Target, a DUF411 domain-containing protein from Methylococcus: MRRTIFWGLALCVAYPLSAKEKPAPVEATVYRSPTCGCCKRWVEHIQASGFAVKDIVKDDMAAVKRELGVPENLASCHTAVIGGYRIEGHVPAADIRKLLDAKAPLLGLSVPGMPAGTPGMETGGRKDAYSVVGFGPGDSVQSVHDYAGD
Starting design, a 92-residue minibinder: SDIIFKILAKIDHYYQMRILRVNEQMRKVRKMLKIVRMIMKILKKMKNPSKKDKRLARREHRRLRRRLRRLKRKLKRLHKKQKIVNILMDLV

A model of the two together, with the target as the first chain:
């Protein structure tokens, strides 16, 4: 009994070291139109990943994308601002975290369209191949992460 | 079902892209309406304004207002269709 309790306390000590002082969640400001529903599951995905979502409804998403400098050919349903970066469409939270950690010299990331298998578009069936696209100054565009399809 | 949800989500995306296009077209028309209204204001204050210029400015103003009304109706229809798609997505 006492040896089992001692080992249980050691495990509890390890747990508090990782859990006691969480950093404040990174805020994600998500812009969406009042009638667009495609982003709901993506918002749940990034919340589950630890982002604090501020949901802002806008009647004119074209104005939002223009003001934020999202390239027209990379546009998707919704636009988010996270750590000063533009996050366009169903970008995986892991790729957003990599962007933030690297402090990459980009304006933002985009997943154009709504490929099957992106966060919020998980069907349980076939996945489309897709790329997370980085965009930046001077109309620069680069693939940041390629996801294989089924 | 996941298949039905996927189809509805793509239809939702299709309507969202069309809505973005109509909003941009409306922005351009509103910008032109501001310019035409400014021209009409200037012509009203001139001593000897051209009657032809006044008629052309009023005609252009009416044309742009009609276009804006058509775009507003199109936007309303697109929002209504997208709302129906969202309701269906919530049922699946």
């Amino acid at each position: 009994m006492r040896r089992t309790i001692f080992w249980g306390l050691a495990l509890c000590v390890a747990y508090p070291l990782s859990a006691k002082e969480k950093p404040a969640p990174v805020e994600a400001t998500v812009y969406r139109s009042p009638t667009c529903g495609c982003c709901k599951r993506w918002v749940e995905h990034i919340q589950a990943s630890g982002f604090a979502v501020k949901d802002i409804v806008k009647d004119d998403m074209a104005a939002v994308k223009r003001e934020l400098g999202v390239p027209e050919n990379l546009a998707s349903c919704h636009t988010a601002v996270i750590g000063g970066y533009r996050i366009e469409g169903h970008v995986p939270a892991a790729d957003i975290r990599k962007l933030l950690d690297a402090k990459a010299p980009l304006l933002g990331l985009s997943v154009p369209g709504m490929p099957a298998g992106t966060p919020g578009m998980e069907t349980g069936g076939r996945k489309d191949a897709y790329s997370v696209v980085g965009f930046g100054p001077g109309d620069s565009v680069q693939s940041v992460h390629d996801y294989a399809g089924d | 079902s996941d298949i039905i949800f996927k189809i509805l989500a793509k239809i939702d995306h299709y309507y969202q892209m069309r809505i973005l296009r109509v909003n941009e077209q409306m922005r351009k028309v509103r910008k032109m309406l501001k310019i035409v209204r400014m021209i009409m204001k200037i012509l009203k204050k001139m001593k000897n304004p051209s009657k032809k210029d006044k008629r052309l400015a009023r005609r252009e103003h009416r044309r742009l207002r009609r276009r804006l009304r058509r775009l507003k109706r199109k936007l309303k229809r697109l929002h209504k269709k997208q709302k129906i798609v969202n309701i269906l997505m919530d049922l699946v």
Every structure and every binding outcome below was computed from models, not measured at the bench, so each effect should be read as a prediction.

The first step combined two substitutions on the binder's first helix, His13 to Asn and Arg27 to Tyr. His13 packed against the target's Ser76, Gly113 and Met114, while Arg27 lay against the target's Arg66, an uneasy pairing of like charges. The pair was predicted to bind about as well as the start, which was kept. Asn13 held Gly113 and Met114 but lost Ser76, and Tyr27 still packed on Arg66. Removing the repulsion may have been offset by the smaller contact at position 13.

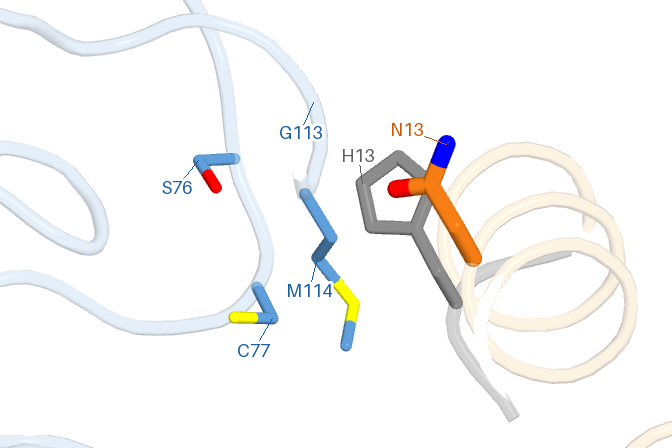
Close-up of His13 to Asn, with the old side chain gray, the new one orange and the target's Ser76, Cys77, Gly113 and Met114 blue. Throughout, dashed lines are the polar contacts of just the one model drawn; the text follows the consensus of the predictions, so the two can differ.

Next came Lys6 to Gln and Asp12 to Met, also on the first helix. Lys6 packed on the target's Ala116 and Thr123; Asp12 hydrogen-bonded to the backbone of Cys38. Predicted binding was again essentially unchanged, and neither substitution was carried forward. Gln6 kept Ala116 and hydrogen-bonded to the backbone of Arg126, while Met12 gave up the Cys38 bond and packed on Met114. One kind of contact seems to have been traded for another.

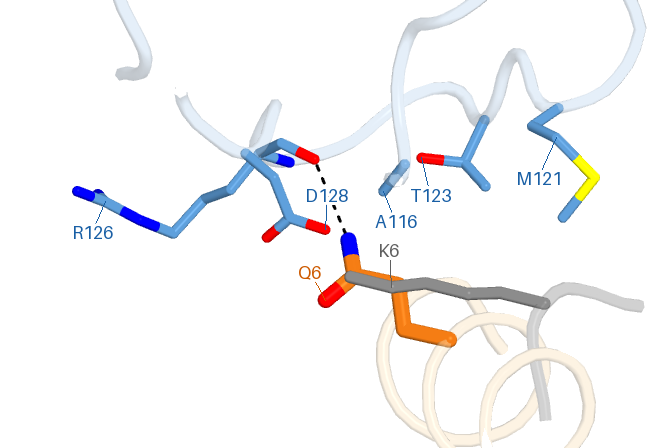
Close-up of Lys6 to Gln, with the target's Ala116, Met121, Thr123, Arg126 and Asp128.

The third step changed Asp2 to Gly in the loop before the first helix and Ala9 to Asp within that helix. Asp2 made only marginal contact with the target's Thr123, and Ala9 packed on Met121. This version was predicted to bind worse and was dropped. Neither new residue settled into a dependable position in the model. A charged side chain is a poor partner for nonpolar Met121, which probably counted against Asp9, though the two changes were not separated.

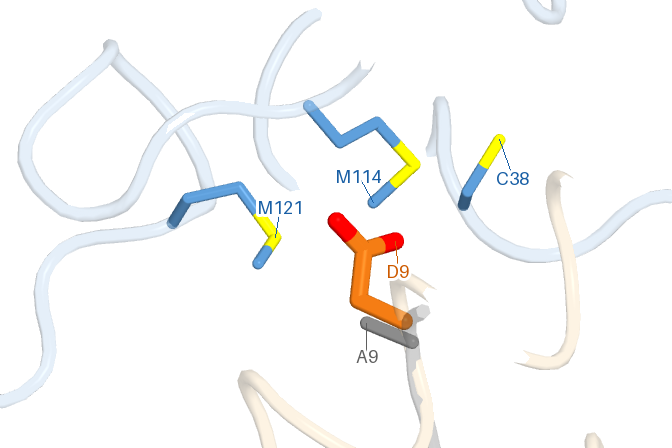
Close-up of Ala9 to Asp, laid onto the earlier design's pose, with the target's Cys38, Met114 and Met121.

Then Met17 became Phe on the first helix and Asn86 became Ala on the second. Met17 packed on the target's Ser76, and the side chain of Asn86 hydrogen-bonded to the backbone of Thr35 and Gly37. The double change was predicted to bind worse, so the start remained the best design so far. Neither replacement had a reliably placed contact. Alanine's side chain cannot form hydrogen bonds, a likely cost, but the bulkier Phe17 may share the blame.

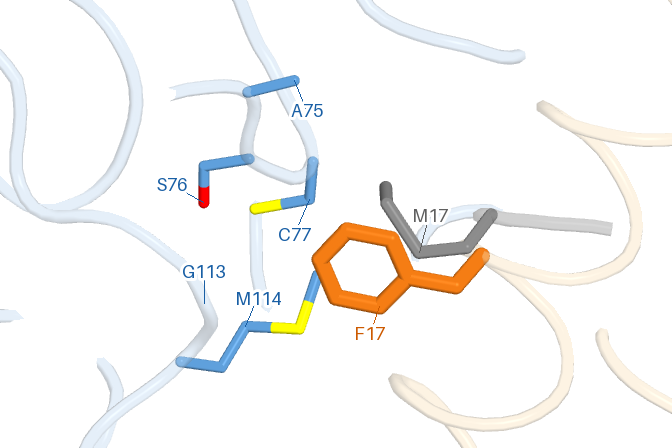
Close-up of Met17 to Phe, with the target's Ala75, Ser76, Cys77, Gly113 and Met114.

Position 9 was changed again, now from Ala to Leu, together with His79 to Leu on the second helix. Ala9 still packed on Met121, and His79 both packed on and hydrogen-bonded to the target's Thr35. This pair, too, was predicted to bind worse and was set aside. The model placed neither leucine with confidence. Leucine cannot replace histidine's side-chain hydrogen bond, and its extra bulk may not suit position 9.

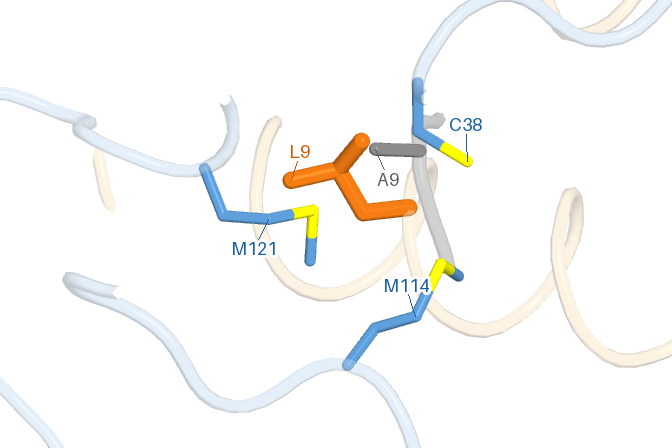
Close-up of Ala9 to Leu, with the target's Cys38, Met114 and Met121.

The following step took Lys6 to Val and His79 to Arg. Lys6 packed on Ala116 and Thr123, and His79 made its contacts with Thr35. The result was predicted to bind far better than the start, and both substitutions were kept. Val6 now packed on Met121 and Thr123, while Arg79 hydrogen-bonded to the backbone of Asp59. The binder's unchanged Lys10 also gained packing on Met114 and Met121 and a salt bridge with Asp128. A nonpolar valine plausibly suits Met121 better than a charged lysine does, but the pair cannot be divided into separate contributions.

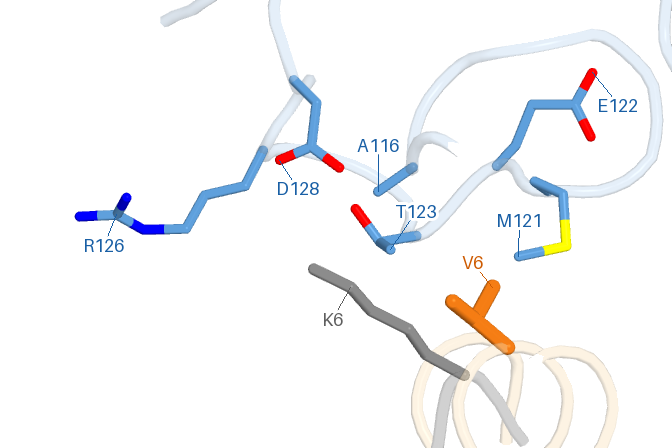
Close-up of Lys6 to Val, with the target's Ala116, Met121, Glu122, Thr123, Arg126 and Asp128.

On this new background, His13 was changed to Val and Lys83, on the second helix, to Gln. His13 packed on Ser76, Gly113 and Met114; Lys83 only grazed Thr35. The combination was predicted to bind worse and was not kept. Val13 touched Cys38 and Met114 but lost Ser76 and Gly113, while Gln83 packed on Thr35. The smaller side chain at 13 covered a different patch, which may have hurt.

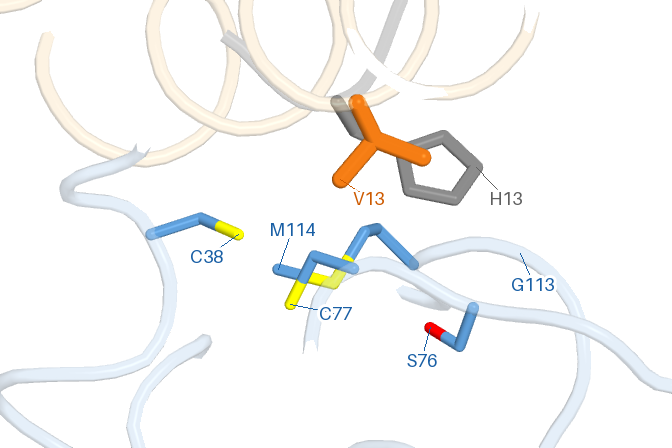
Close-up of His13 to Val, with the target's Cys38, Ser76, Cys77, Gly113 and Met114.

Two acidic residues were replaced next: Asp2 to His and Glu24 to Phe. In this background Asp2 formed a salt bridge with the target's Arg41 and packed on Thr123, while Glu24 paired with Arg66 and packed on Ala62. Predicted binding became far worse, and both were rejected. His2 kept Thr123 and hydrogen-bonded to the backbone of Glu122, but Phe24 found no steady partner. Losing negative charge opposite two arginines is the likeliest explanation.

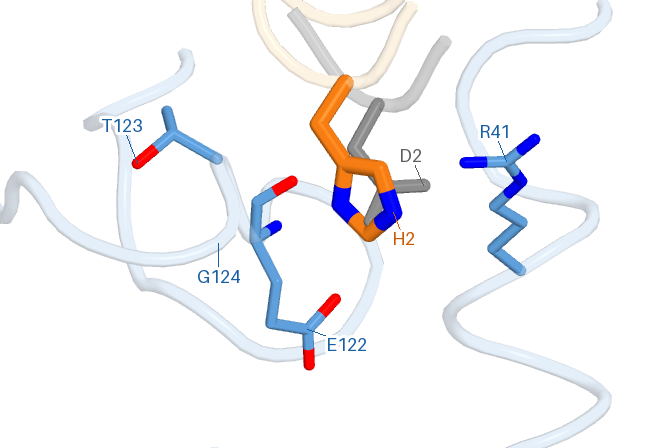
Close-up of Asp2 to His, with the target's Arg41, Glu122, Thr123 and Gly124.

Phe5 to Tyr and Gln16 to Glu followed, both on the first helix. Phe5 packed on Arg41, and Gln16 on Cys36 and Cys77. The pair was predicted to bind better, and both substitutions were carried forward. Tyr5 stayed on Arg41; Glu16 kept both cysteines and hydrogen-bonded to Ser33, and the binder's Arg79 gained packing on Pro34. These modest contact changes do not show which substitution mattered.

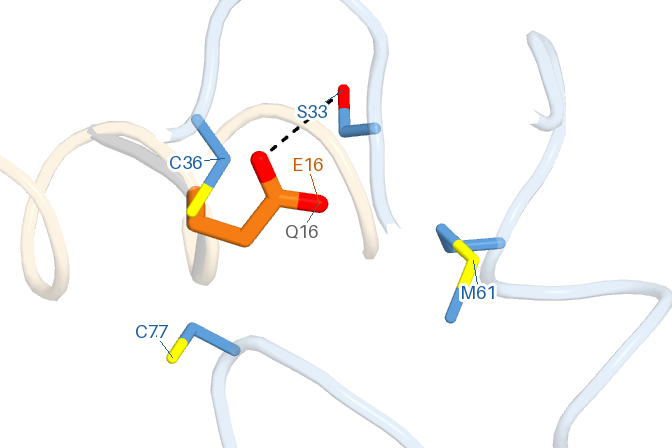
Close-up of Gln16 to Glu, with the target's Ser33, Cys36, Met61 and Cys77.

Farther along the same helix, Asn23 became Asp and Arg27 became Lys. Asn23 packed on the target's Asp60, and Arg27 remained beside like-charged Arg66. This version was predicted to bind worse, leaving the best design so far unchanged. Asp23 placed a negative charge near Asp60, so repulsion probably contributed; Lys27 merely preserved the existing clash of charges with Arg66. A new hydrogen bond from Arg79 to Thr35 did not make up the difference.

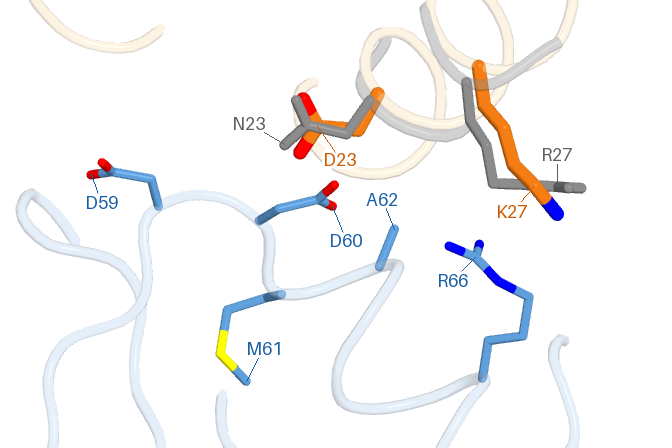
Close-up of Asn23 to Asp and Arg27 to Lys, with the target's Asp59, Asp60, Met61, Ala62 and Arg66.

Asn23 was then changed to Gln, alongside Ile3 to Glu. Asn23 packed on Asp60, whereas Ile3 scarcely met Thr123. The double substitution was predicted to bind better and became the new best. Gln23 packed on Asp60 and Ala62 and hydrogen-bonded to the backbone of Asp59 and Ala62; Glu3 had no more contact than Ile3. The longer, uncharged glutamine is the more visible source of the gain, though a contribution from Glu3 cannot be excluded.

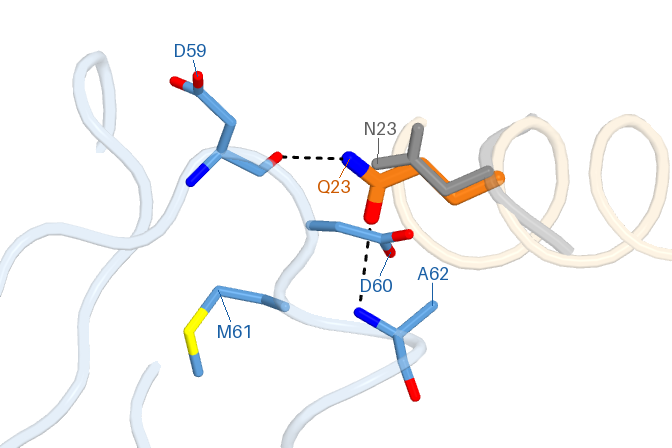
Close-up of Asn23 to Gln, with the target's Asp59, Asp60, Met61 and Ala62.

The next substitutions were Asp2 to Glu and Lys83 to Leu. Asp2 now had only a slight contact with Glu122, and Lys83 packed on Thr35. Predicted binding was about the same, so neither was adopted. Glu2 formed a salt bridge with Arg41 and packed on Thr123, while Leu83 kept Thr35. Glutamate preserves the negative charge, which may be why this change was tolerated.

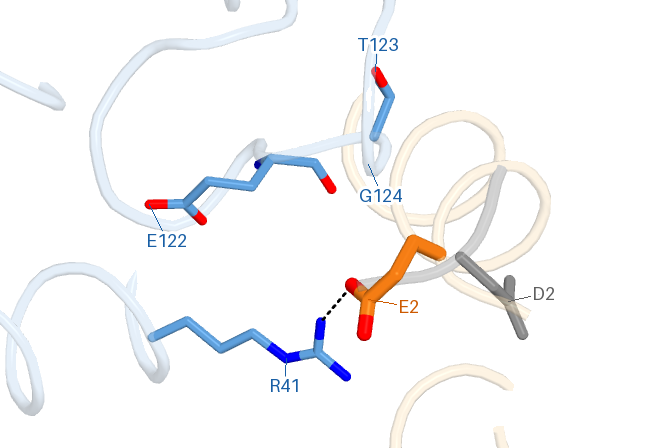
Close-up of Asp2 to Glu, with the target's Arg41, Glu122, Thr123 and Gly124.

Leu20 to Ala was paired with Lys83 to Ser. Leu20 packed on Met61, Ala62 and Lys65 of a target helix, and Lys83 on Thr35. The pair was predicted to bind far worse and was discarded. Ala20 barely reached Ala62, Ser83 barely reached Thr35, and Gln23 lost its contacts with Ala62. Shrinking a nonpolar side chain that covered three target residues probably did much of the damage.

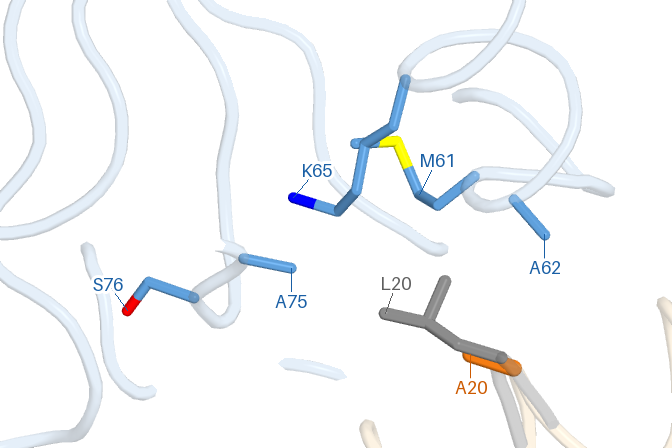
Close-up of Leu20 to Ala, with the target's Met61, Ala62, Lys65, Ala75 and Ser76.

Glu16 to Arg and Arg27 to Met came next. Glu16 hydrogen-bonded to Ser33 and packed on Cys36 and Cys77; Arg27 lay against Arg66. Together they were predicted to bind worse and were not retained. Arg16 kept all of those contacts and added a hydrogen bond to the backbone of Thr35, and Met27 still packed on Arg66. Asp12, however, lost its contacts with Cys36, Gly37 and Cys38. This mixture of gains and losses does not clearly explain the decline.

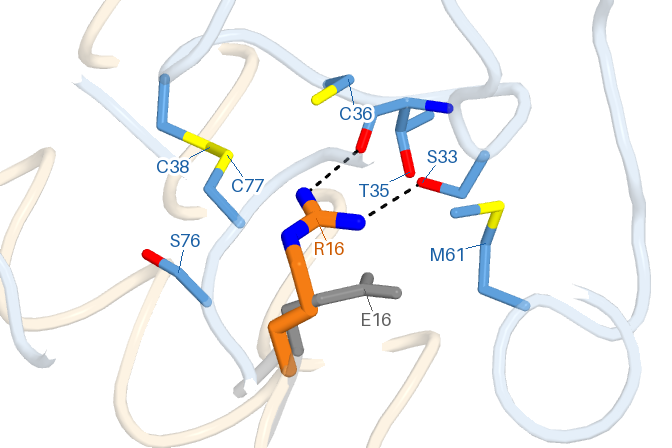
Close-up of Glu16 to Arg, with the target's Ser33, Thr35, Cys36, Cys38, Met61, Ser76 and Cys77.

Serine was then placed at two positions, Asp12 and Asn86. Asp12 packed on Cys36 and Cys38 and hydrogen-bonded to the backbone of Gly37 and Cys38; Asn86 hydrogen-bonded to the backbone of Thr35. The change was predicted to bind about equally well, so the existing design stood. Ser12 only skimmed its old partners, but Ser86 reached the backbone of both Thr35 and Gly37. Serine is small yet polar, which may explain why it could stand in at 86.

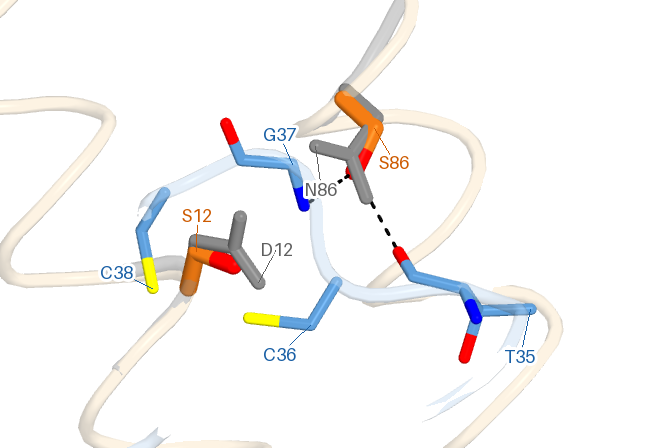
Close-up of Asp12 to Ser and Asn86 to Ser, with the target's Thr35, Cys36, Gly37 and Cys38.

The overall best was therefore the design carrying Ile3 to Glu, Phe5 to Tyr, Lys6 to Val, Gln16 to Glu, Asn23 to Gln and His79 to Arg, predicted to bind far better than the start.
Final design: SDEIYVILAKIDHYYEMRILRVQEQMRKVRKMLKIVRMIMKILKKMKNPSKKDKRLARREHRRLRRRLRRLKRKLKRLRKKQKIVNILMDLV

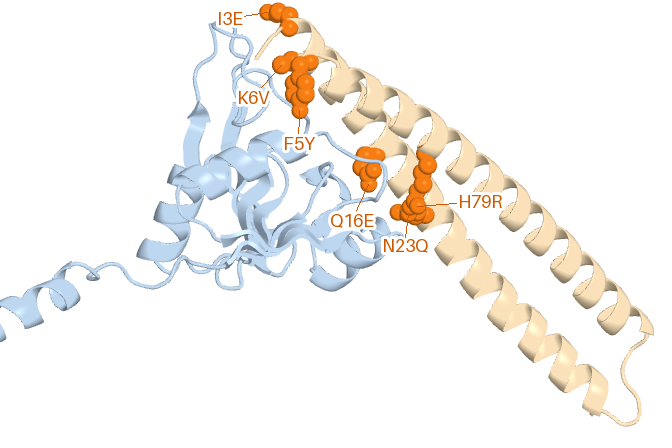
The whole final complex, with the target pale blue, the binder pale orange and the side chains that differ from the start shown as orange spheres.

For this target, the predictions favor a first helix that matches each patch in turn. Near Met121, they favor a nonpolar side chain at 6 and a small one at 9, where both Asp and Leu appeared in weaker pairs. Leu20 should stay large and nonpolar over Met61, Ala62 and Lys65. Position 23 favors a long, uncharged polar residue; an acid there faces Asp60. Negative charge looks useful at 2 and 24, near Arg41 and Arg66, and Glu is favored over Arg at 16. On the second helix, Arg79 serves Asp59, while 86 appears to need a polar side chain for the backbone around Thr35.

Some positions are more forgiving: Asp12 was replaced twice without a predicted loss, and Lys83 accepted Leu. Arg27 sits beside Arg66, yet no replacement tried there came with a gain. Because the substitutions were made in pairs, these lessons about single positions remain provisional. What to avoid is clearer: trimming Leu20, stripping the acids that face arginines, and placing acid beside Asp60.